Mutating a minibinder against an Actinomycetes tetratricopeptide repeat protein

The starting design was a 63-residue minibinder: PLDPAPVAEVAEYAEQEYRRRGRASSFELVLFRRFLLRAADRFSGEPRFRDLAERFRRWARDL

Its target was a tetratricopeptide repeat protein from Actinomycetes: MFNPDVISSLALDWTGDPYGRFRWAEGLFAQKKYREAARELQALIAEVSDDLDVRHGLLDARLLLARAQYHAAHLTRAEETCRQILADHPTEAYAALLLGRSLERQSRRDEAALVMARARALGAEV

Predicted structure:
């Protein structure tokens, strides 16, 4: 299992190496430690968001963040993350699906129905 | 100067992650490439790790 302290011993950047941190967050998610995974992902995304080389891959990280927030029952945060994803990636069917499910769990039935119709139109299976 | 034991641990870790690259997301590959290049730069400062540094650079090119 990856240990972030090994990467830190190479005197890499002050916050540890971003690759190791992302792999750690994925491990937390796999262990169903969703609140911790969301916390790590949010911090990592904020740290790397102004790096032009990584901006193109941020969709994958933001989708995992939204999933972690949803499973942690942080439903308004998951909703916000999904809307941010859809603002940048209007055809991302999974973000629309997760947004709709977040709204359903918040008992916002009419809003959820609109978003679920969008997800179906984009090819998501509801 | 670098301690050989931590360097060997990083080399083993990097090889494991390289072998799984076909399952890695685009975000993982971008970050992994940067990790490999940073580690290679650090290893290049010592002749005894020059071959390891070149291996990491080759892997970064192949991702």
């Amino acid at each position: 299992m990856f240990n972030p302290d090994v990467i830190s011993s190479l005197a890499l950047d002050w916050t540890g190496d971003p690759y190791g941190r992302f792999r750690w967050a994925e491990g937390l998610f796999a262990q169903k430690k969703y609140r911790e995974a969301a916390r790590e992902l949010q911090a990592l995304i904020a740290e790397v968001s102004d790096d032009l080389d990584v901006r193109h891959g941020l969709l994958d990280a933001r989708l995992l963040l939204a999933r972690a927030q949803y499973h942690a029952a942080h439903l308004t945060r998951a909703e916000e993350t999904c809307r941010q994803i859809l603002a940048d990636h209007p055809t991302e069917a999974y973000a629309a699906l997760l947004l709709g499910r977040s709204l359903e769990r918040q008992s916002r039935r009419d809003e959820a129905a609109l978003v679920m119709a969008r997800a179906r139109a984009l090819g998501a299976e509801v | 100067p670098l301690d050989p034991a931590p360097v060997a641990e990083v080399a083993e870790y990097a090889e494991q992650e390289y072998r799984r690259r076909g399952r890695a997301s685009s975000f993982e590959l971008v970050l992994f490439r940067r990790f490999l290049l940073r580690a290679a730069d650090r290893f290049s400062g010592e002749p005894r790790f020059r071959d390891l540094a070149e291996r990491f650079r080759r892997w970064a090119r192949d991702l």

All structures and effects described here came from computation, and none was measured by experiment.

The binder lay against the target with two helices. On helix 1, Glu9, Val10 and Tyr13 met the target's N-terminal residues, while Glu17 hydrogen-bonded to target Tyr19 and formed a salt bridge with Arg23. On helix 2, Phe27 sat among target Phe22, Val54, Gly57, Leu58, Asp60 and Ala61, and binder Leu31, Phe32 and Phe35 covered the area around target Asp17, Pro18 and Tyr19. Binder Glu28 and Arg34 paired with target Arg23 and Asp51, respectively. This design served as the first lead.

Introducing R20E+F32V+R34N+F35N greatly decreased the binder's predicted affinity. The mutations removed the rings that had rested on target Tyr19, Ile7 and Asp17, along with the salt bridge to Asp51. The candidate could not be placed reliably, so lost hydrophobic packing was only a plausible cause.

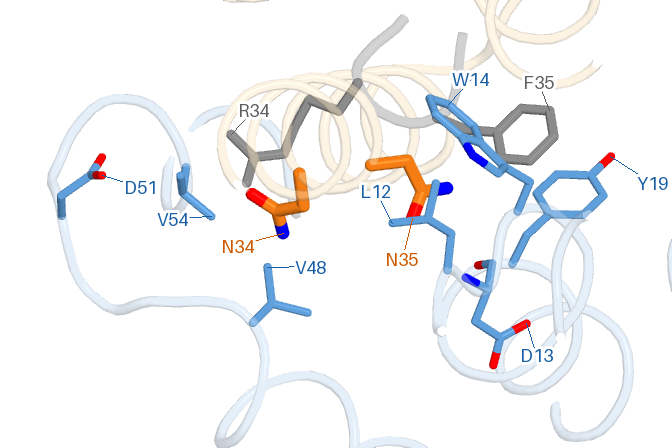
F35N and R34N are shown near target Trp14, Tyr19, Asp51 and Val54, with old side chains in gray, new ones in orange and target residues in blue. Only one of the repeated predictions is pictured each time, with dashes for its possible hydrogen bonds; a bond that most other predictions lack is treated as absent in the text.

In terms of binding, E17D+R42N was predicted to make the binder far inferior to the current lead. Binder Asp17 kept the salt bridge to target Arg23 but lost both the hydrogen bond and the packing with Tyr19, and the pose shifted. Binder Arg42 had only grazed target Leu10, so the shorter reach of aspartate seemed the likelier cause, though it was not tested alone.

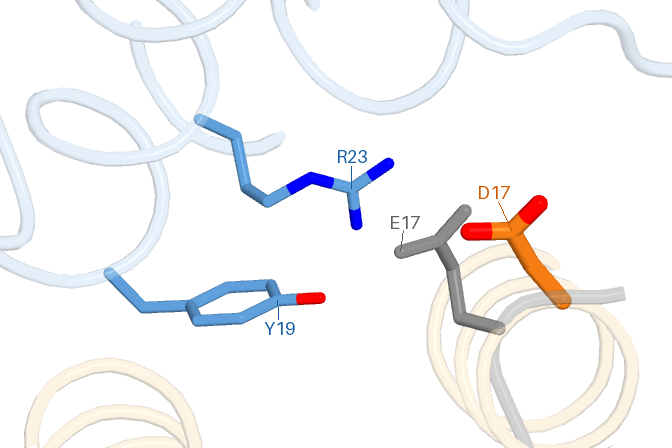
E17D is shown with target Tyr19 and Arg23.

The computed outcome for R20L+L31A was a large loss, with no dependable pose. Binder Arg20 had lain near the like charge of target Arg23, while Leu31 had nestled against target Pro18, Tyr19, Phe22 and Val54. Alanine would leave much of that space empty, which may have outweighed any relief from repulsion.

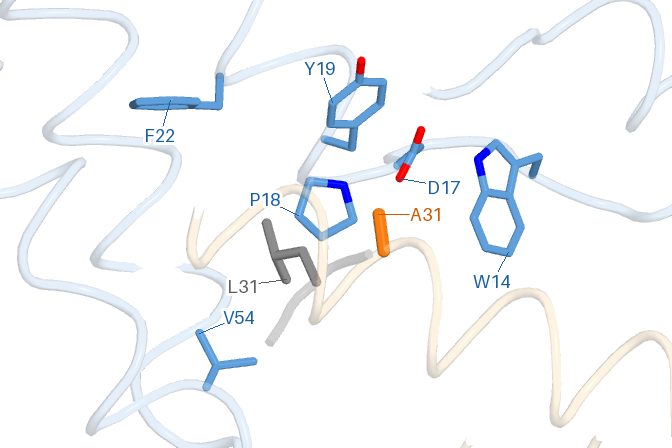
L31A is shown among target Pro18, Tyr19, Phe22 and Val54.

Carrying R34Q, the design was predicted to bind more strongly, and it became the current lead. Arginine had formed a salt bridge with target Asp51 and leaned on Val54, whereas glutamine simply hydrogen-bonded to Asp51. These contacts did not explain the gain, although a shorter, neutral side chain may cost less to desolvate and hold in place.

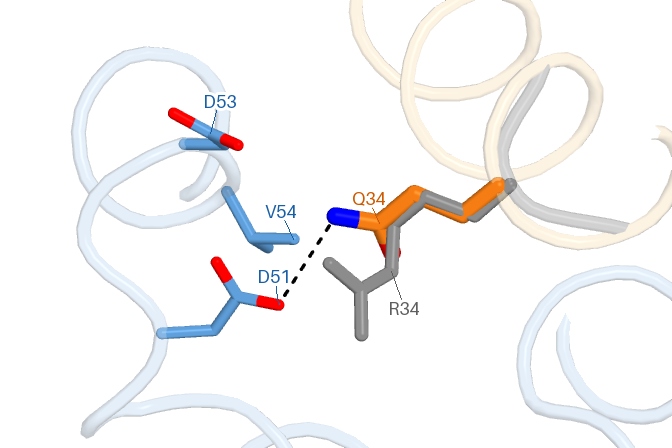
R34Q is shown beside target Asp51, Asp53 and Val54.

With P6Q+E17Q+Q34H+R38H installed, the binder was expected to be much inferior, and no reliable complex emerged. In the current lead, Pro6 touched target Leu10, Glu17 paired with target Arg23, and Arg38 lay on target Trp14 while pairing with Asp17. Glutamine and a mostly uncharged histidine would forfeit those salt bridges, a possible source of the loss.

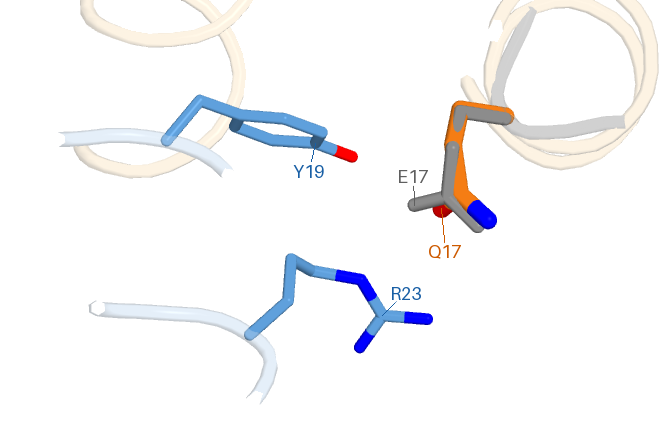
E17Q is shown with target Tyr19 and Arg23, with the variant laid onto the earlier design's pose.

The E9Y+R20Y+Q34E+R38Q variant showed far poorer predicted binding. Its placement was uncertain, but Q34E would set an acid against target Asp51, and R38Q would remove the positive partner of target Asp17. Both seemed ill suited to acidic surroundings. The effect of the tyrosines, at positions that had touched target Val6 and Arg23, could not be separated out.

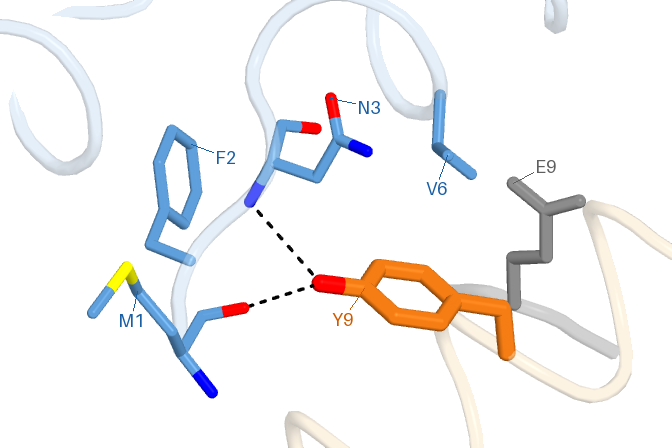
E9Y is shown near target Met1, Phe2, Asn3 and Val6.

Introducing Y13H+E17D+E28Y+R38E sharply lowered the computed affinity and left no trustworthy pose. Binder Tyr13 and Glu17 had both contacted target Tyr19, and Glu28 had paired with target Arg23. Besides altering these, the candidate reversed the charge facing target Asp17, probably turning attraction into repulsion.

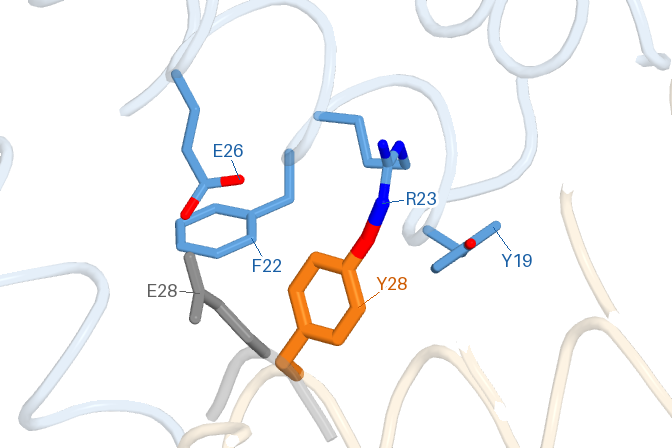
E28Y is shown with target Tyr19, Phe22, Arg23 and Glu26.

E28G+R38K made the modelled binder superior to the current lead, and both mutations were carried forward. Lys38 kept arginine's contacts with target Trp14 and Asp17. Gly28 gave up the salt bridge to target Arg23 and only brushed Tyr19 and Phe22, but it also removed an acid from beside target Glu26. Nearby, binder Ser25 and Ser26 gained contacts with target Asp60, while Leu31 lost target Val54. Reduced repulsion and a closer fit at the start of helix 2 may have helped, though neither mutation was tested alone.

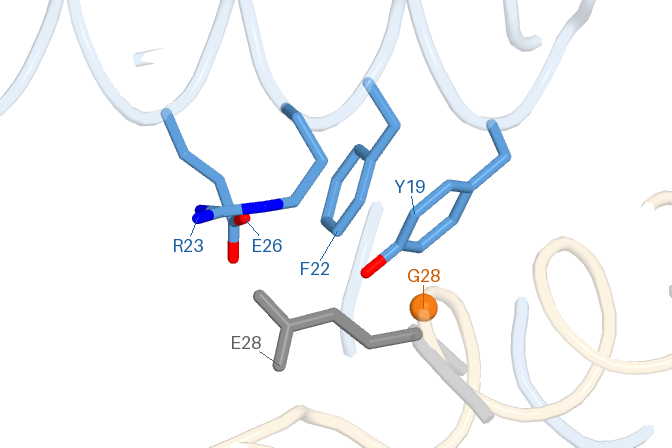
E28G is shown with target Tyr19, Phe22, Arg23 and Glu26.

Against the current lead, the predicted outcome for E9Y+E17I was a heavy loss. Binder Glu9 had scarcely reached target Val6 and Leu10, whereas Glu17 held target Tyr19 and Arg23 through polar interactions that isoleucine cannot make. That pointed toward position 17, but there was no credible pose to confirm it.

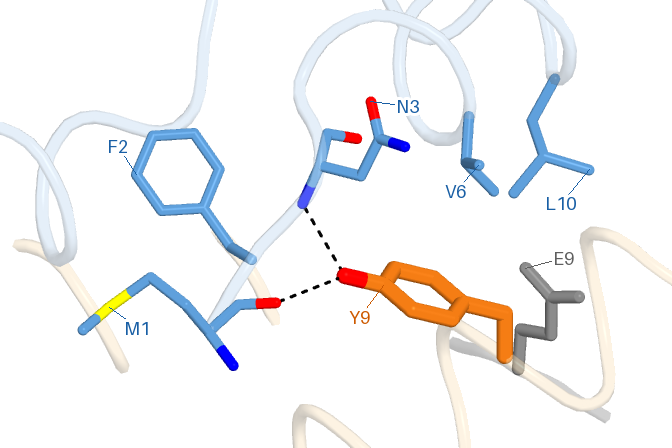
E9Y is shown near target Phe2, Val6 and Leu10.

Carrying K38V, the candidate was predicted to be a weaker binder than the current lead. Valine still touched target Trp14 and added Leu12, but the salt bridge to target Asp17 disappeared. The extra nonpolar contact apparently did not repay the lost charge pair.

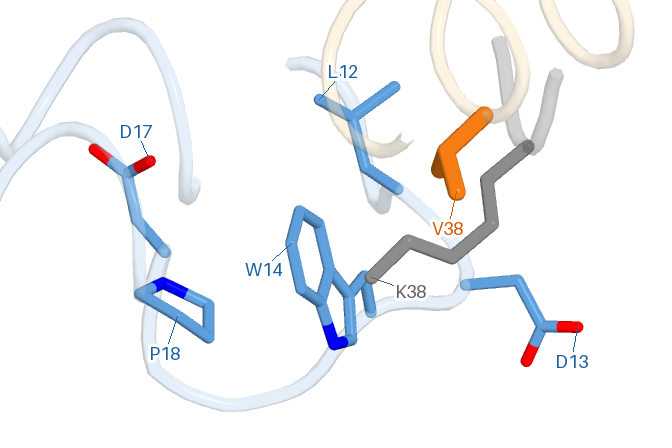
K38V is shown with target Leu12, Trp14 and Asp17.

With L2F+F27H installed, the binder was computed to be far inferior and had no well-defined pose. Binder Leu2 had made only glancing contact with target Leu12. Phe27, however, had filled a pocket lined by target Phe22, Leu44, Val48, Val54, Gly57, Leu58 and Ala61. The smaller, more polar histidine was probably a poor match for that hydrophobic lining.

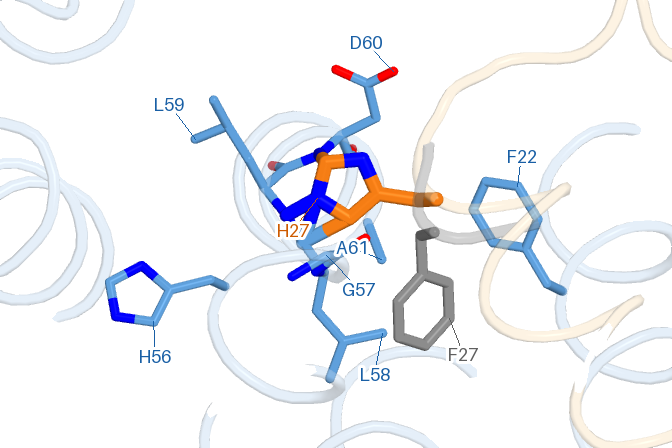
F27H is shown among target Phe22, Gly57, Leu58, Asp60 and Ala61.

The V10T+Y13F+Q34K+A39F variant showed essentially unchanged predicted binding and was not kept. Binder position 10 moved from target Leu10 to Trp14, and position 13 exchanged target Phe2 and Ile7 for Trp14 while retaining Tyr19. Lys34 formed salt bridges with target Asp51 and Asp53, and Phe39 touched target Leu12 where alanine had touched Trp14. Elsewhere, binder Ser26 lost a hydrogen bond to target Asp60 and Lys38 came off target Trp14, so gains and losses may have cancelled.

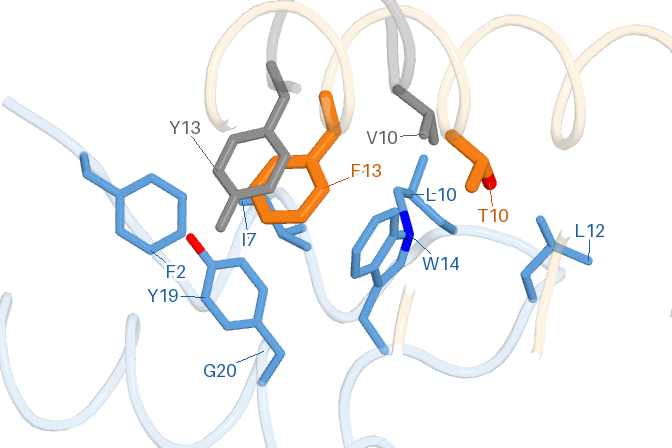
Y13F and V10T are shown with target Phe2, Ile7, Leu10, Trp14 and Tyr19.

Introducing K38I decreased the modelled affinity. Isoleucine stayed on target Trp14 but could not pair with Asp17. Binder Ala39 also lost target Trp14, and new packing near the binder's N-terminus did not compensate. Together with the valine result, this suggested that positive charge mattered more than hydrophobic bulk at position 38.

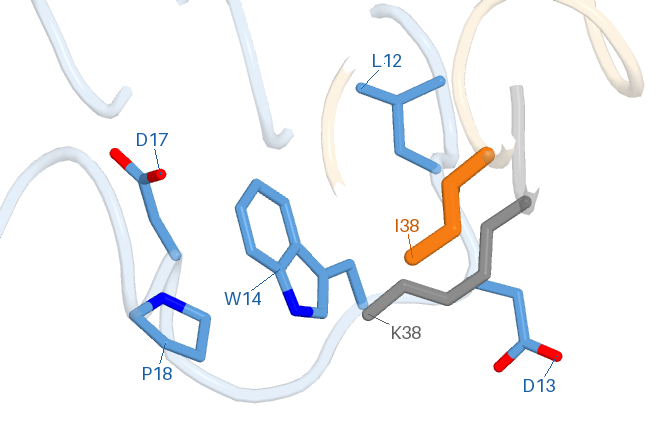
K38I is shown with target Leu12, Trp14 and Asp17.

S25A+R33K+F35M+R42K was predicted to leave the binder far inferior to the current lead. Ala25 lost the contact with target Asp60, and Met35 lay on target Asp17 and Tyr19 without reaching Trp14 as phenylalanine had. Arg42 had by then acquired a salt bridge to target Asp13, packing on Leu12 and a hydrogen bond to the Ala11 backbone, whereas Lys42 merely skimmed target Leu10. Position 33 had no stable contact either way, so the other mutations were the likelier causes.

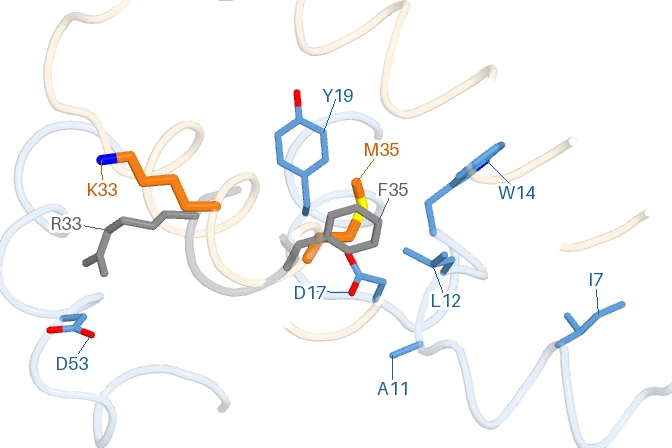
F35M and R33K are shown with target Trp14, Asp17, Tyr19 and Asp53.

The computed outcome for Q34P was a large loss. The hydrogen bond to target Asp51 vanished, binder Ser25 left target Asp60, and Phe27 no longer reached target Leu44 and Val48. Proline lacks the backbone NH needed within a helix, so it may have distorted helix 2 and loosened Phe27 in its pocket.

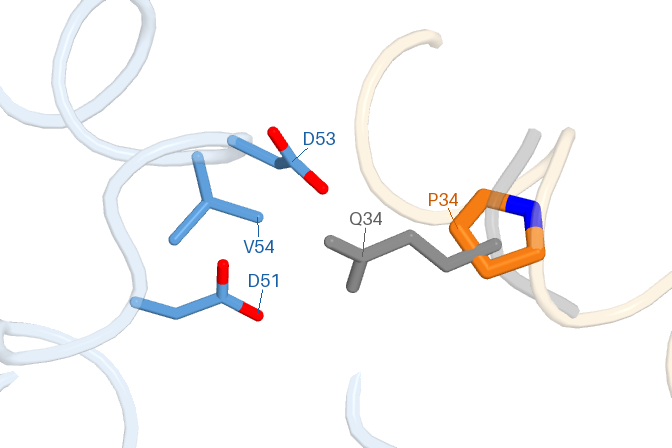
Q34P is shown beside target Asp51, Asp53 and Val54.

Carrying P6I+Y13F+S26P+A39F, the design was expected to be a stronger binder, and it became the current lead. Ile6 extended proline's contact with target Leu10 to Ala11 and Trp14. Phe13 traded target Phe2 and Ile7 for Trp14 while staying on Tyr19, and Phe39 covered target Leu10, Asp13 and Trp14, where alanine had reached only Trp14. Binder Glu9 also gained a hydrogen bond to that tryptophan, although Lys38 stopped touching it. Pro26, at the start of helix 2 where proline is usually tolerated, rested on target Asp60 in place of serine's hydrogen bonds.

Enclosing target Leu10 and Trp14 plausibly drove the gain. However, Y13F and A39F had also appeared in the candidate that only matched its lead, so the credit belonged to the combination.

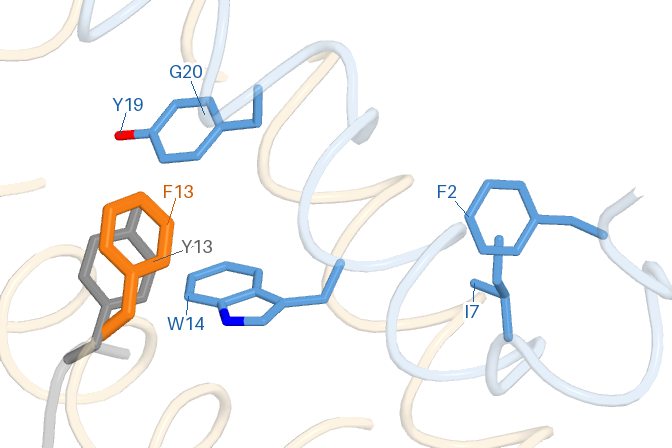
Y13F is shown with target Phe2, Ile7, Trp14 and Tyr19.

With G28V+F32N+F35R+R42H installed, the binder was predicted to be much inferior, and its position on the target was unresolved. Polar side chains replaced the rings covering target Trp14, Asp17 and Tyr19, and histidine replaced the arginine paired with target Asp13. Valine also added bulk close to target Tyr19 and Phe22. Any of these could have contributed.

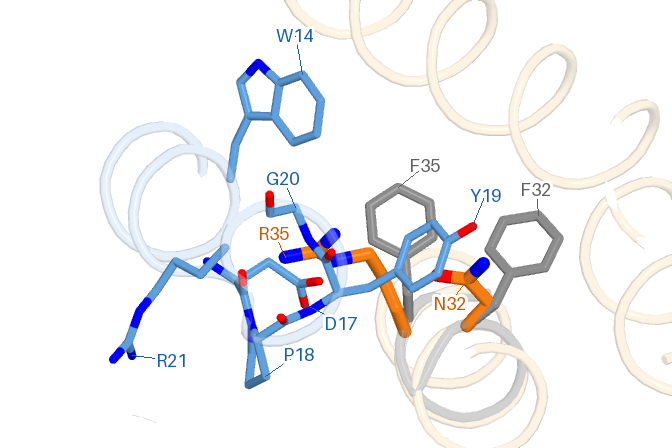
F35R and F32N are shown near target Trp14, Asp17 and Tyr19, with the variant laid onto the earlier design's pose.

The F13L+F39G variant showed poorer computed binding. Leu13 touched target Ile7 instead of Trp14 and Tyr19, and Gly39 kept none of phenylalanine's contacts. Binder Ile6 also came away from target Ala11 and Trp14, suggesting that one or both rings had helped hold the neighbouring packing together.

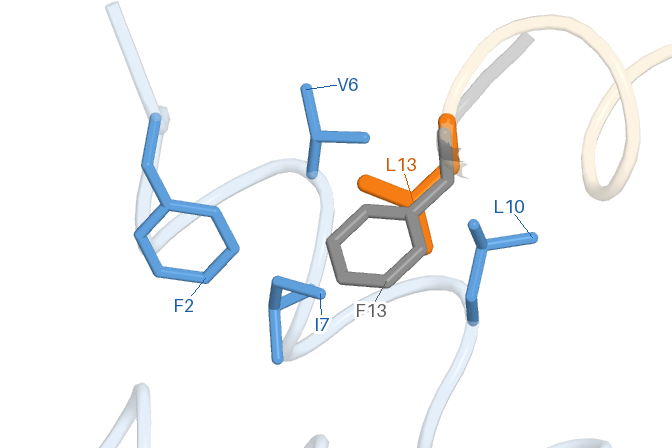
F13L is shown near target Phe2, Val6, Ile7 and Leu10, with the old binder laid onto the new pose.

Introducing E17Y+L31F greatly reduced the predicted affinity, and no convincing pose was found. Tyrosine could not reproduce Glu17's salt bridge to target Arg23, and phenylalanine may have been too bulky for leucine's place against target Pro18, Tyr19 and Phe22. The two effects could not be told apart.

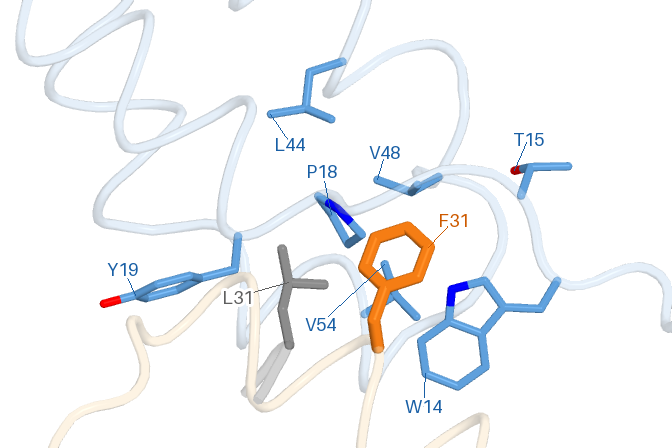
L31F is shown among target Trp14, Pro18, Tyr19 and Val54.

The best design overall carried P6I+Y13F+S26P+E28G+R34Q+R38K+A39F. It was predicted to bind far better than the starting design, and its interface was modelled with confidence. Its sequence was: PLDPAIVAEVAEFAEQEYRRRGRASPFGLVLFRQFLLKFADRFSGEPRFRDLAERFRRWARDL

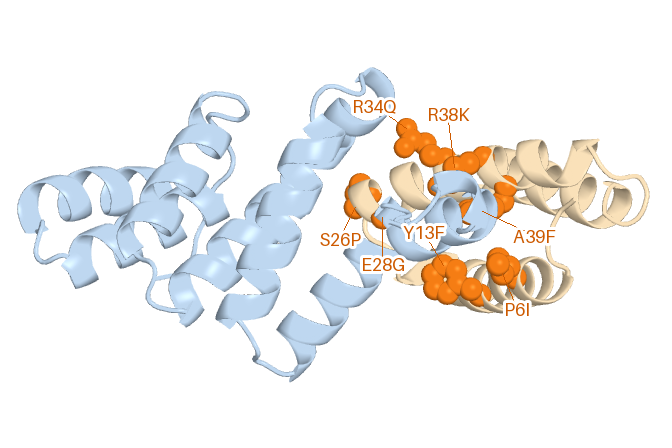
The whole final complex is shown with the target in pale blue, the binder in pale orange and the side chains that differ from the start as orange spheres.

Overall, the predictions favored a hydrophobic binder face with well-matched polar residues around it. Phe27 filled the pocket around target Phe22, Val54 and Leu58, while a medium-sized Leu31 and aromatic Phe32 and Phe35 covered the region around target Tyr19. Large nonpolar side chains at binder positions 6, 13 and 39 gathered around target Trp14. Among the polar positions, the favored choices were glutamate at 17 for target Tyr19 and Arg23, glutamine at 34 for target Asp51, a positive side chain at 38 for target Asp17, and arginine at 42 for target Asp13. Binder Pro26 and Gly28 suited the start of helix 2 in the combinations tried.

The clearest things to avoid, isolated by single mutations, were proline at binder position 34 and valine or isoleucine in place of the charge at 38. With less certainty, because the mutations came in groups, the predictions also disfavored replacing Glu17 or Arg42, resizing Leu31, exchanging the interface phenylalanines for smaller or more polar residues, and placing acids opposite target Asp17 or Asp51.